# Minibinder variants against a glycosyltransferase 2-like protein

The target is a glycosyltransferase 2-like domain-containing protein, or possibly one domain of it. Its site spans an N-terminal strand, the helix beside it, and a largely hydrophobic surface of loops and helices.

Target sequence: MIYYITPYLTGNIGKAINKAIAVLPDDSWVCLRDTDTMFLLPDQPSMLEELVMSNPPFDVIGATCNRLGSGYQLFSNQINDDPDILNHIEYAKIAREYHKVSVEEVPFGTPLAGFFLLFRKSLWNEIPFEEKSIQFDLIFSRTLHEKGKRLGLMRGMYLFHIYRLGQINPQRSIHHLLHCHDHSKTI

Starting minibinder, 89 residues: MKRKKTRSYVQIDEKGEVYKLKPPSKEYYEKLKEYLSKFYTKEELDAMSNEQLEYLYKIAKALFGEIIEDDSTLTPFTENTFENDEEED

The two are predicted to dock like this:
């Protein structure tokens, strides 16, 4: 069973996450995602279910996305600011086809970003999230590596992280996400 | 966990209370696709996740004001909240 947790609270995110995980069944898988991160393909949740049923030899598993502060978890090692959502859907299809549910080892010292984290509740019982720092995801990855845990990256799981670069005019950013240019179907 | 239900959704409110989320119905997402058919083909919409459909709807609603009623529900957490995790989304 995978429990998807998206924190609603602003502010003390680590505390809110810990409260939510605490109430889950002891044999649960937890999928933690930021509120601005979303699946692209209808079968991406089923890919995660296939992965967890395989009992993978990783303690925490991350995903890839279109925009992040480091290149390691980017689809092509570069930020992809393509305004057309249909192109991101195609990149997700390519990632799924090429990588499927495979997981690669994350090298010691490389963190997994907190926009997507998949782990067993049993890991969290040993290593709960930091409750005082906005860098809770960096602290989590560092603590895991220092404790000899294995971090994995599921490159077949390409996610959409909402484009926020240059958000002076949110409506202009919103407009480029609609597929209006080929059809003239303005209504 | 006794059943083969593969996923469940958990939401935390502004007061830190934990809820089990019953996601919107398949009928709701078909209504979203019907509305979004003004902008995308059926093939394109069928390739999108439900989360992507919801996001595009929020954008289109902000521009054009159309309202499609969300039928999701929140159940406050109790000791037995997860005992009935047998249903597929």
């Amino acid at each position: 069973m995978i429990y998807y947790i998206t924190p609603y609270l602003t502010g003390n995110i680590g505390k809110a996450i810990n409260k939510a995980i605490a109430v889950l069944p002891d044999d649960s898988w937890v999928c933690l995602r930021d509120t601005d991160t979303m699946f692209l393909l209808p079968d991406q949740p089923s890919m995660l279910e296939e992965l967890v049923m395989s009992n993978p030899p990783f303690d925490v598993i991350g995903a890839t996305c279109n925009r992040l502060g480091s290149g390691y978890q980017l689809f092509s090692n570069q930020i992809n600011d393509d305004p057309d959502i249909l192109n991101h859907i195609e990149y997700a299809k390519i990632a799924r086809e090429y990588h499927k549910v495979s997981v690669e080892e994350v090298p010691f010292g490389t963190p997994l970003a907190g926009f997507f984290l998949l782990f067993r509740k049993s890991l969290w019982n040993e290593i709960p999230f930091e409750e005082k720092s906005i860098q809770f995801d960096l602290i989590f990855s560092r603590t895991l590596h220092e404790k000899g845990k294995r971090l994995g990256l599921m490159r077949g799981m390409y996610l959409f992280h909402i484009y926020r670069l240059g958000q002076i005019n949110p409506q202009r950013s919103i407009h480029h996400l609609l597929h209006c240019h080929d059809h003239s179907k303005t209504i | 966990m006794k059943r083969k239900k593969t996923r469940s959704y958990v939401q935390i409110d502004e007061k830190g209370e934990v809820y089990k989320l019953k996601p919107p119905s398949k009928e709701y997402y078909e209504k979203l696709k019907e509305y979004l058919s003004k902008f995308y083909t059926k093939e394109e919409l069928d390739a999108m996740s439900n989360e992507q459909l919801e996001y595009l709807y929020k954008i289109a609603k902000a521009l054009f004001g159309e309202i499609i009623e969300d039928d999701s529900t929140l159940t406050p957490f109790t000791e037995n909240t997860f005992e009935n995790d047998e249903e597929e989304d």

All structures and outcomes here are computed, and none has been confirmed by experiment. Each step mutates the running best, initially the starting design, and is ranked against it.

## Step 1: Y to R at position 40, E to L at position 51

Binder Y40 rests on target L86. Binder E51 forms a salt bridge with target R33, touches target M38 and F39, and hydrogen-bonds to the latter's backbone. The pair underperforms badly in silico and has no reliable pose. Losing the acid's polar bonds may contribute, but neither mutation is isolated.

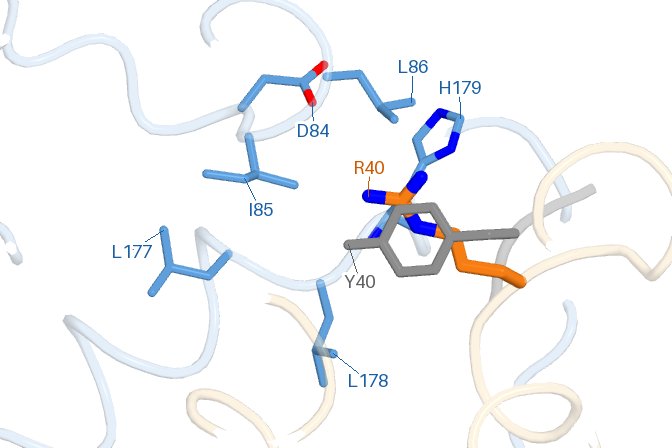
Y to R at position 40, overlaid on the earlier pose, with the old side chain gray, the new one orange, and target residues including L86 and L178 blue. The close-ups each come from a single predicted structure, whose polar contacts are dashed; the discussion ignores those that don't recur across predictions.

## Step 2: T to W at position 6

Binder loop residue T6 pairs its backbone with target I2 and hydrogen-bonds to target E49. Tryptophan underperforms by a wide margin in silico, leaving the binder's placement uncertain. Its large ring probably cannot reproduce threonine's compact polar contact.

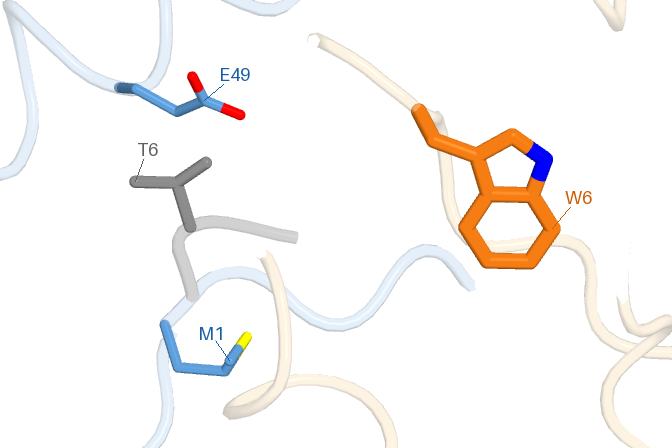
T to W at position 6, overlaid on the earlier pose beside target M1 and E49.

## Step 3: G to D at position 16

G16, in the binder's second strand, hydrogen-bonds through its backbone to target K19. In silico, aspartate underperforms severely, and no dependable complex emerges. Despite the nearby positive charge, this spot may need a backbone shape that favors glycine.

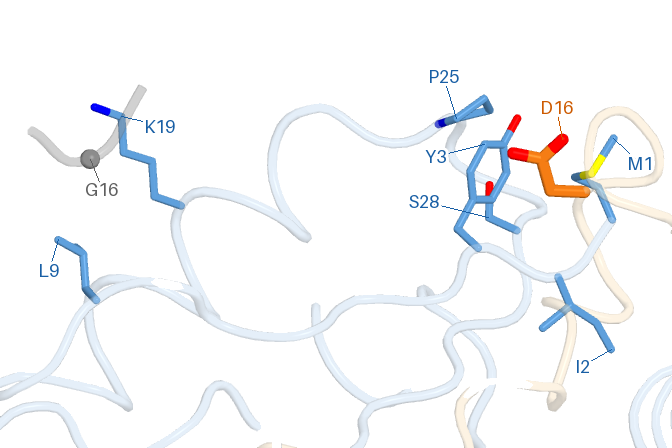
G to D at position 16, overlaid on the earlier pose near target L9 and K19.

## Step 4: I to F at position 12

I12, in the binder's first strand, nestles among target L9, A16 and A20. The variant greatly underperforms in silico and cannot be placed reliably. Phenylalanine is also hydrophobic, so size or shape is the likely problem.

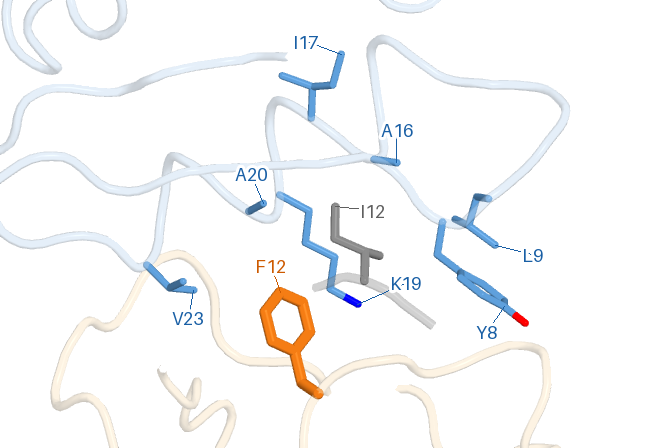
I to F at position 12, overlaid on the earlier pose among target L9, A16 and A20.

## Step 5: E to D at position 51

E51, in the binder's third helix, engages target R33, M38 and F39. Shortening it yields a variant that strongly outperforms in silico and becomes the running best.

D51 keeps the same salt bridge, packing and hydrogen bond. Elsewhere, binder I12 gains a backbone hydrogen bond with target T6 and contact with target I17, while binder F39 reaches target L178. The shorter acid may let the whole binder sit closer.

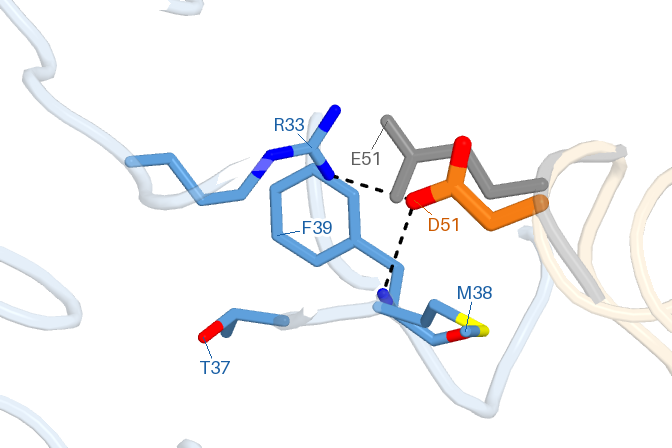
E to D at position 51, with target R33, T37, M38 and F39.

## Step 6: I to Y at position 12

Binder I12 now touches target I5, P7, L9, A16, I17 and A20, and pairs its backbone with target T6 and Y8. Tyrosine underperforms heavily in silico, with no trustworthy pose. Together with phenylalanine, it suggests a pocket too tight for aromatic rings.

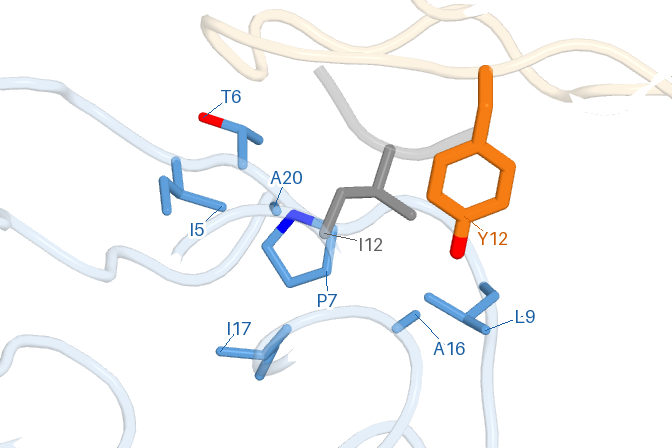
I to Y at position 12, overlaid on the earlier pose among target I5, P7, I17 and A20.

## Step 7: D to I at position 13, L to N at position 56

Binder D13 only grazes target Y8 and L9, while binder L56 lies against target I85 and L178. In silico the combination underperforms drastically, and its position on the target is unresolved. A polar amide between hydrophobic residues is a plausible cost, though either mutation could be responsible.

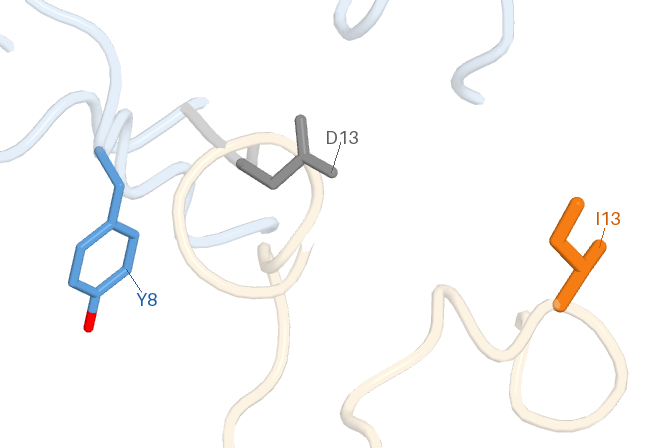
D to I at position 13, overlaid on the earlier pose beside target Y8.

## Step 8: R to Q at position 7, F to M at position 39

Binder R7 lies along target Y4 and P45, hydrogen-bonds to target S46 and forms a salt bridge with target E49. Binder F39 touches target L178 and bonds through its backbone to target H181. This variant underperforms sharply in silico, without a credible pose. Losing arginine's charge is a likely cause, but the effects are not separated.

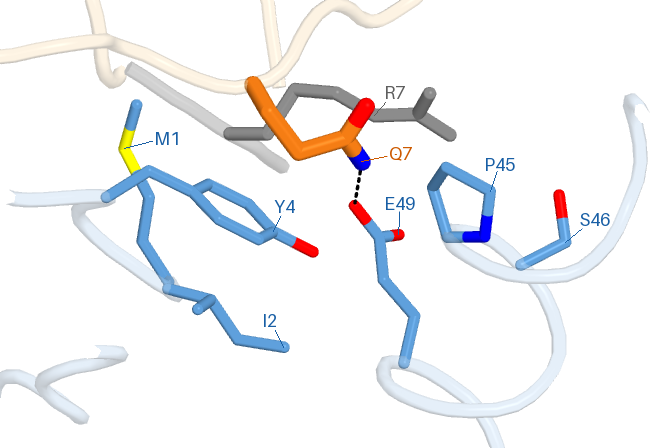
R to Q at position 7, with target Y4, P45, S46 and E49.

## Step 9: E to V at position 14

Binder loop residue E14 leans on target Y8. With valine, the design underperforms markedly in silico and lacks a reliable placement. That contact alone does not explain so large an effect.

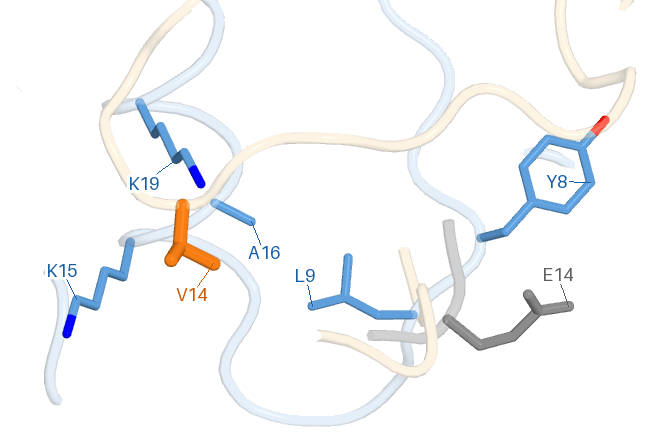
E to V at position 14, overlaid on the earlier pose near target Y8, L9 and K15.

## Step 10: E to F at position 44

E44, in the binder's second helix, touches target L86. Phenylalanine underperforms by far in silico, giving no convincing complex. Although leucine is a natural hydrophobic partner, a rigid ring may not fit where a flexible chain does.

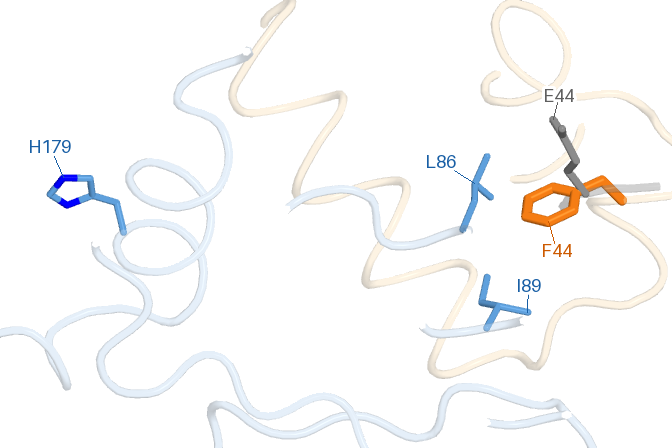
E to F at position 44, with target L86, I89 and H179.

## Step 11: F to Y at position 82

Binder loop residue F82 covers target Y3, V23 and L24. Tyrosine roughly ties the running best in silico and is not kept. Y82 meets target P25 instead, while binder F39 and Q52 lose contact with target L178 and M38, respectively. This patch appears to accept either ring.

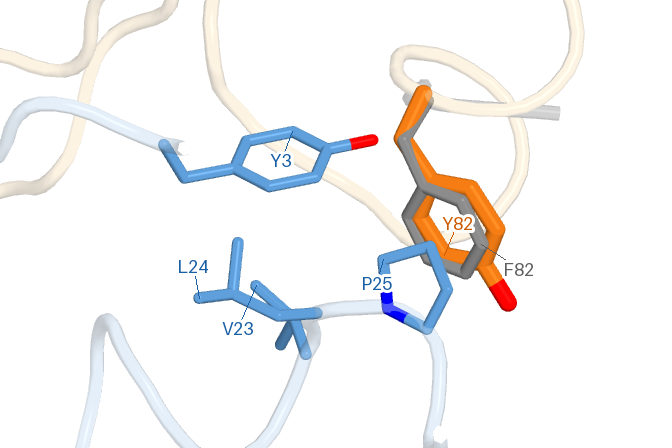
F to Y at position 82, with target Y3, V23, L24 and P25.

## Step 12: Q to V at position 52, Y to F at position 55

In the binder's third helix, Q52 touches target M38, L40 and I85 and hydrogen-bonds to the backbone of target F39. Binder Y55 sits among target M38, F160, I162 and L177. Together the mutations outperform in silico, and both are carried forward.

V52 retains target L40 and I85, and F55 keeps the tyrosine's partners. Binder D51 stops packing against target F39, and binder L63 leaves target H175. Removing polar groups from a hydrophobic surface probably makes burial easier, though neither mutation can be credited alone.

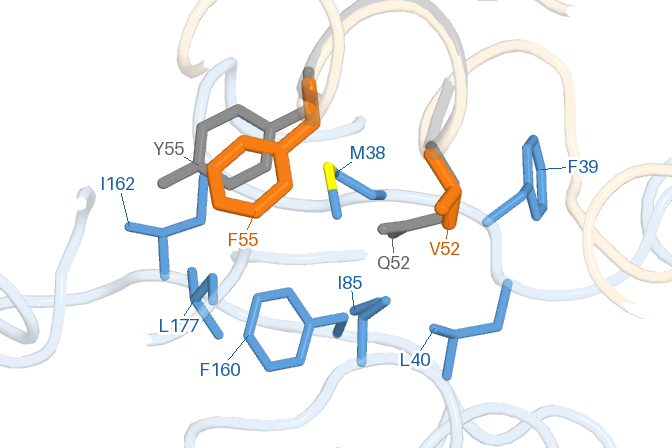
Q to V at position 52 and Y to F at position 55, with target M38, L40, I85, F160, I162 and L177.

## Step 13: F to K at position 39

F39, in the binder's first helix, rests against target L178. Lysine performs about equally in silico and is not adopted. It makes no lasting target contact, suggesting that the ring is dispensable and that the loss of binder R7 matters more in step 8.

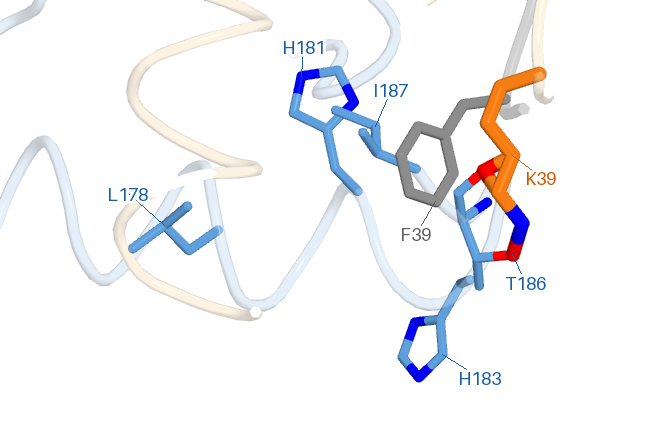
F to K at position 39, with target L178, H181 and H183.

## Step 14: D to N at position 13, F to V at position 39

Binder D13 brushes target Y8 and L9, and binder F39 touches target L178. The in silico result is essentially level, so the running best stands.

N13 remains peripheral and V39 finds no steady partner. Binder E79 gains contact with target V23, binder I12 loses target A20, and binder E17 loses its salt bridge to target K19. Neither replaced side chain seems essential.

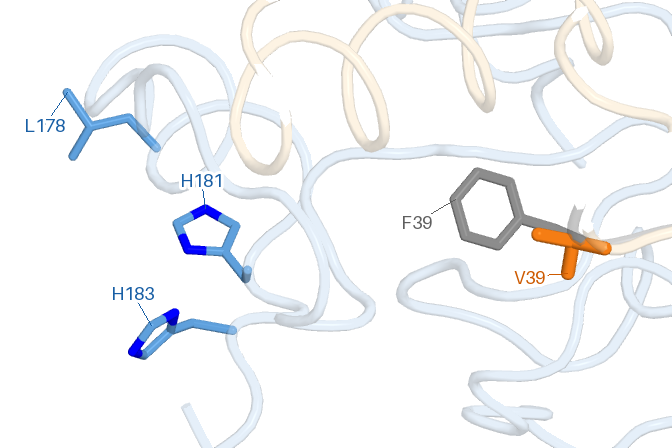
F to V at position 39, with target L178, H181 and H183.

## Step 15: D to Y at position 51, F to M at position 55

Binder D51 pairs with target R33, touches target M38 and bonds to the backbone of target F39. Binder F55 contacts target M38, F160, I162 and L177. The pair approximately matches the running best in silico and is set aside.

Y51 lies against target R33, M38 and F39, while M55 touches target M38, I85, F160, I174 and L177. New packing may offset the lost polar bonds, so the salt bridge appears replaceable in this context.

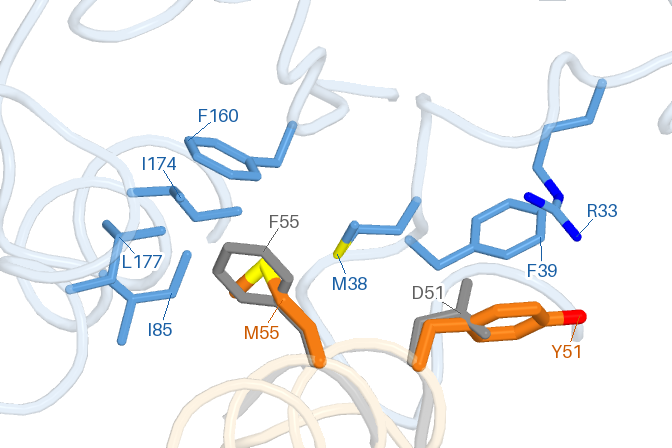
D to Y at position 51 and F to M at position 55, with target R33, M38, F39, F160 and L177.

## Step 16: F to I at position 77

Binder loop residue F77 sits on target V23. Isoleucine outperforms it in silico and joins the running best. I77 touches the same valine, and binder E86 gains contact with target M1. A smaller, branched side chain may fit this helix surface better, though the contacts leave the reason open.

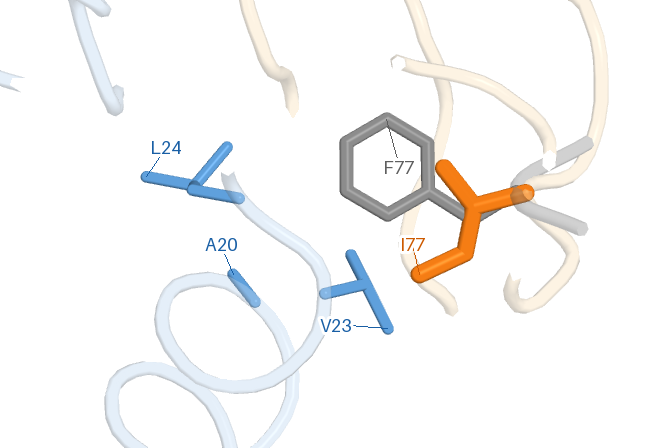
F to I at position 77, with target A20, V23 and L24.

## Step 17: Y to F at position 40, E to R at position 44

Binder Y40 and E44 both touch target L86. Little changes in silico, and neither mutation is retained. F40 and R44 keep that contact, while binder M48 loses target I89. Packing here probably matters more than the hydroxyl or the sign of the charge.

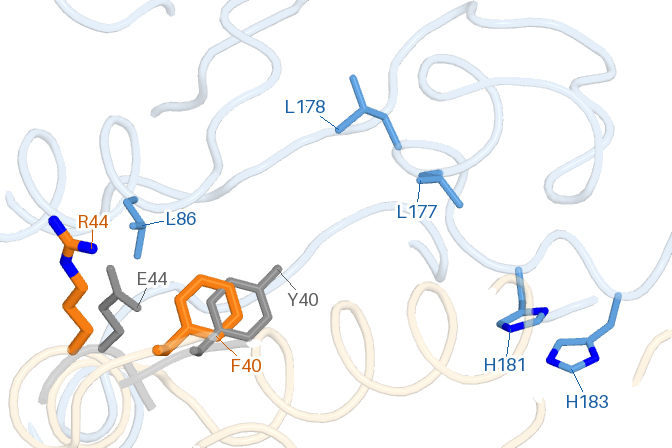
Y to F at position 40 and E to R at position 44, with target L86, L177 and L178.

## Overall best and what the predictions favor

The overall best comes from step 16 and far outperforms the start in silico. It carries E to D at position 51, Q to V at position 52, Y to F at position 55 and F to I at position 77.

Final sequence: MKRKKTRSYVQIDEKGEVYKLKPPSKEYYEKLKEYLSKFYTKEELDAMSNDVLEFLYKIAKALFGEIIEDDSTLTPITENTFENDEEED

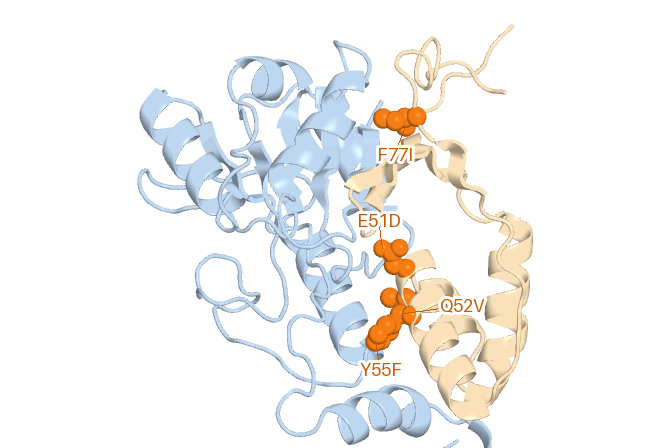
The final complex, with the target pale blue, the binder pale orange and side chains that differ from the start as orange spheres.

The predictions favor a binder whose residues 6 to 12 pair backbone to backbone with the target's N-terminal strand. Along this stretch they favor threonine at 6 and arginine at 7, both facing target E49, and isoleucine at 12 in a hydrophobic pocket.

On the binder's third helix, they favor aspartate over glutamate at 51, beside target R33, and nonpolar side chains at 52, 55 and 56 against target M38, L40, I85 and L177. Near target V23, they prefer isoleucine to phenylalanine at binder position 77 and accept phenylalanine or tyrosine at 82. Binder position 39 appears tolerant.

The predictions disfavor aromatic rings at binder positions 6, 12 and 44, valine at 14 and aspartate at 16. Glutamine at 7, arginine at 40, leucine at 51, isoleucine at 13 and asparagine at 56 also look risky, although that evidence comes only from paired mutations.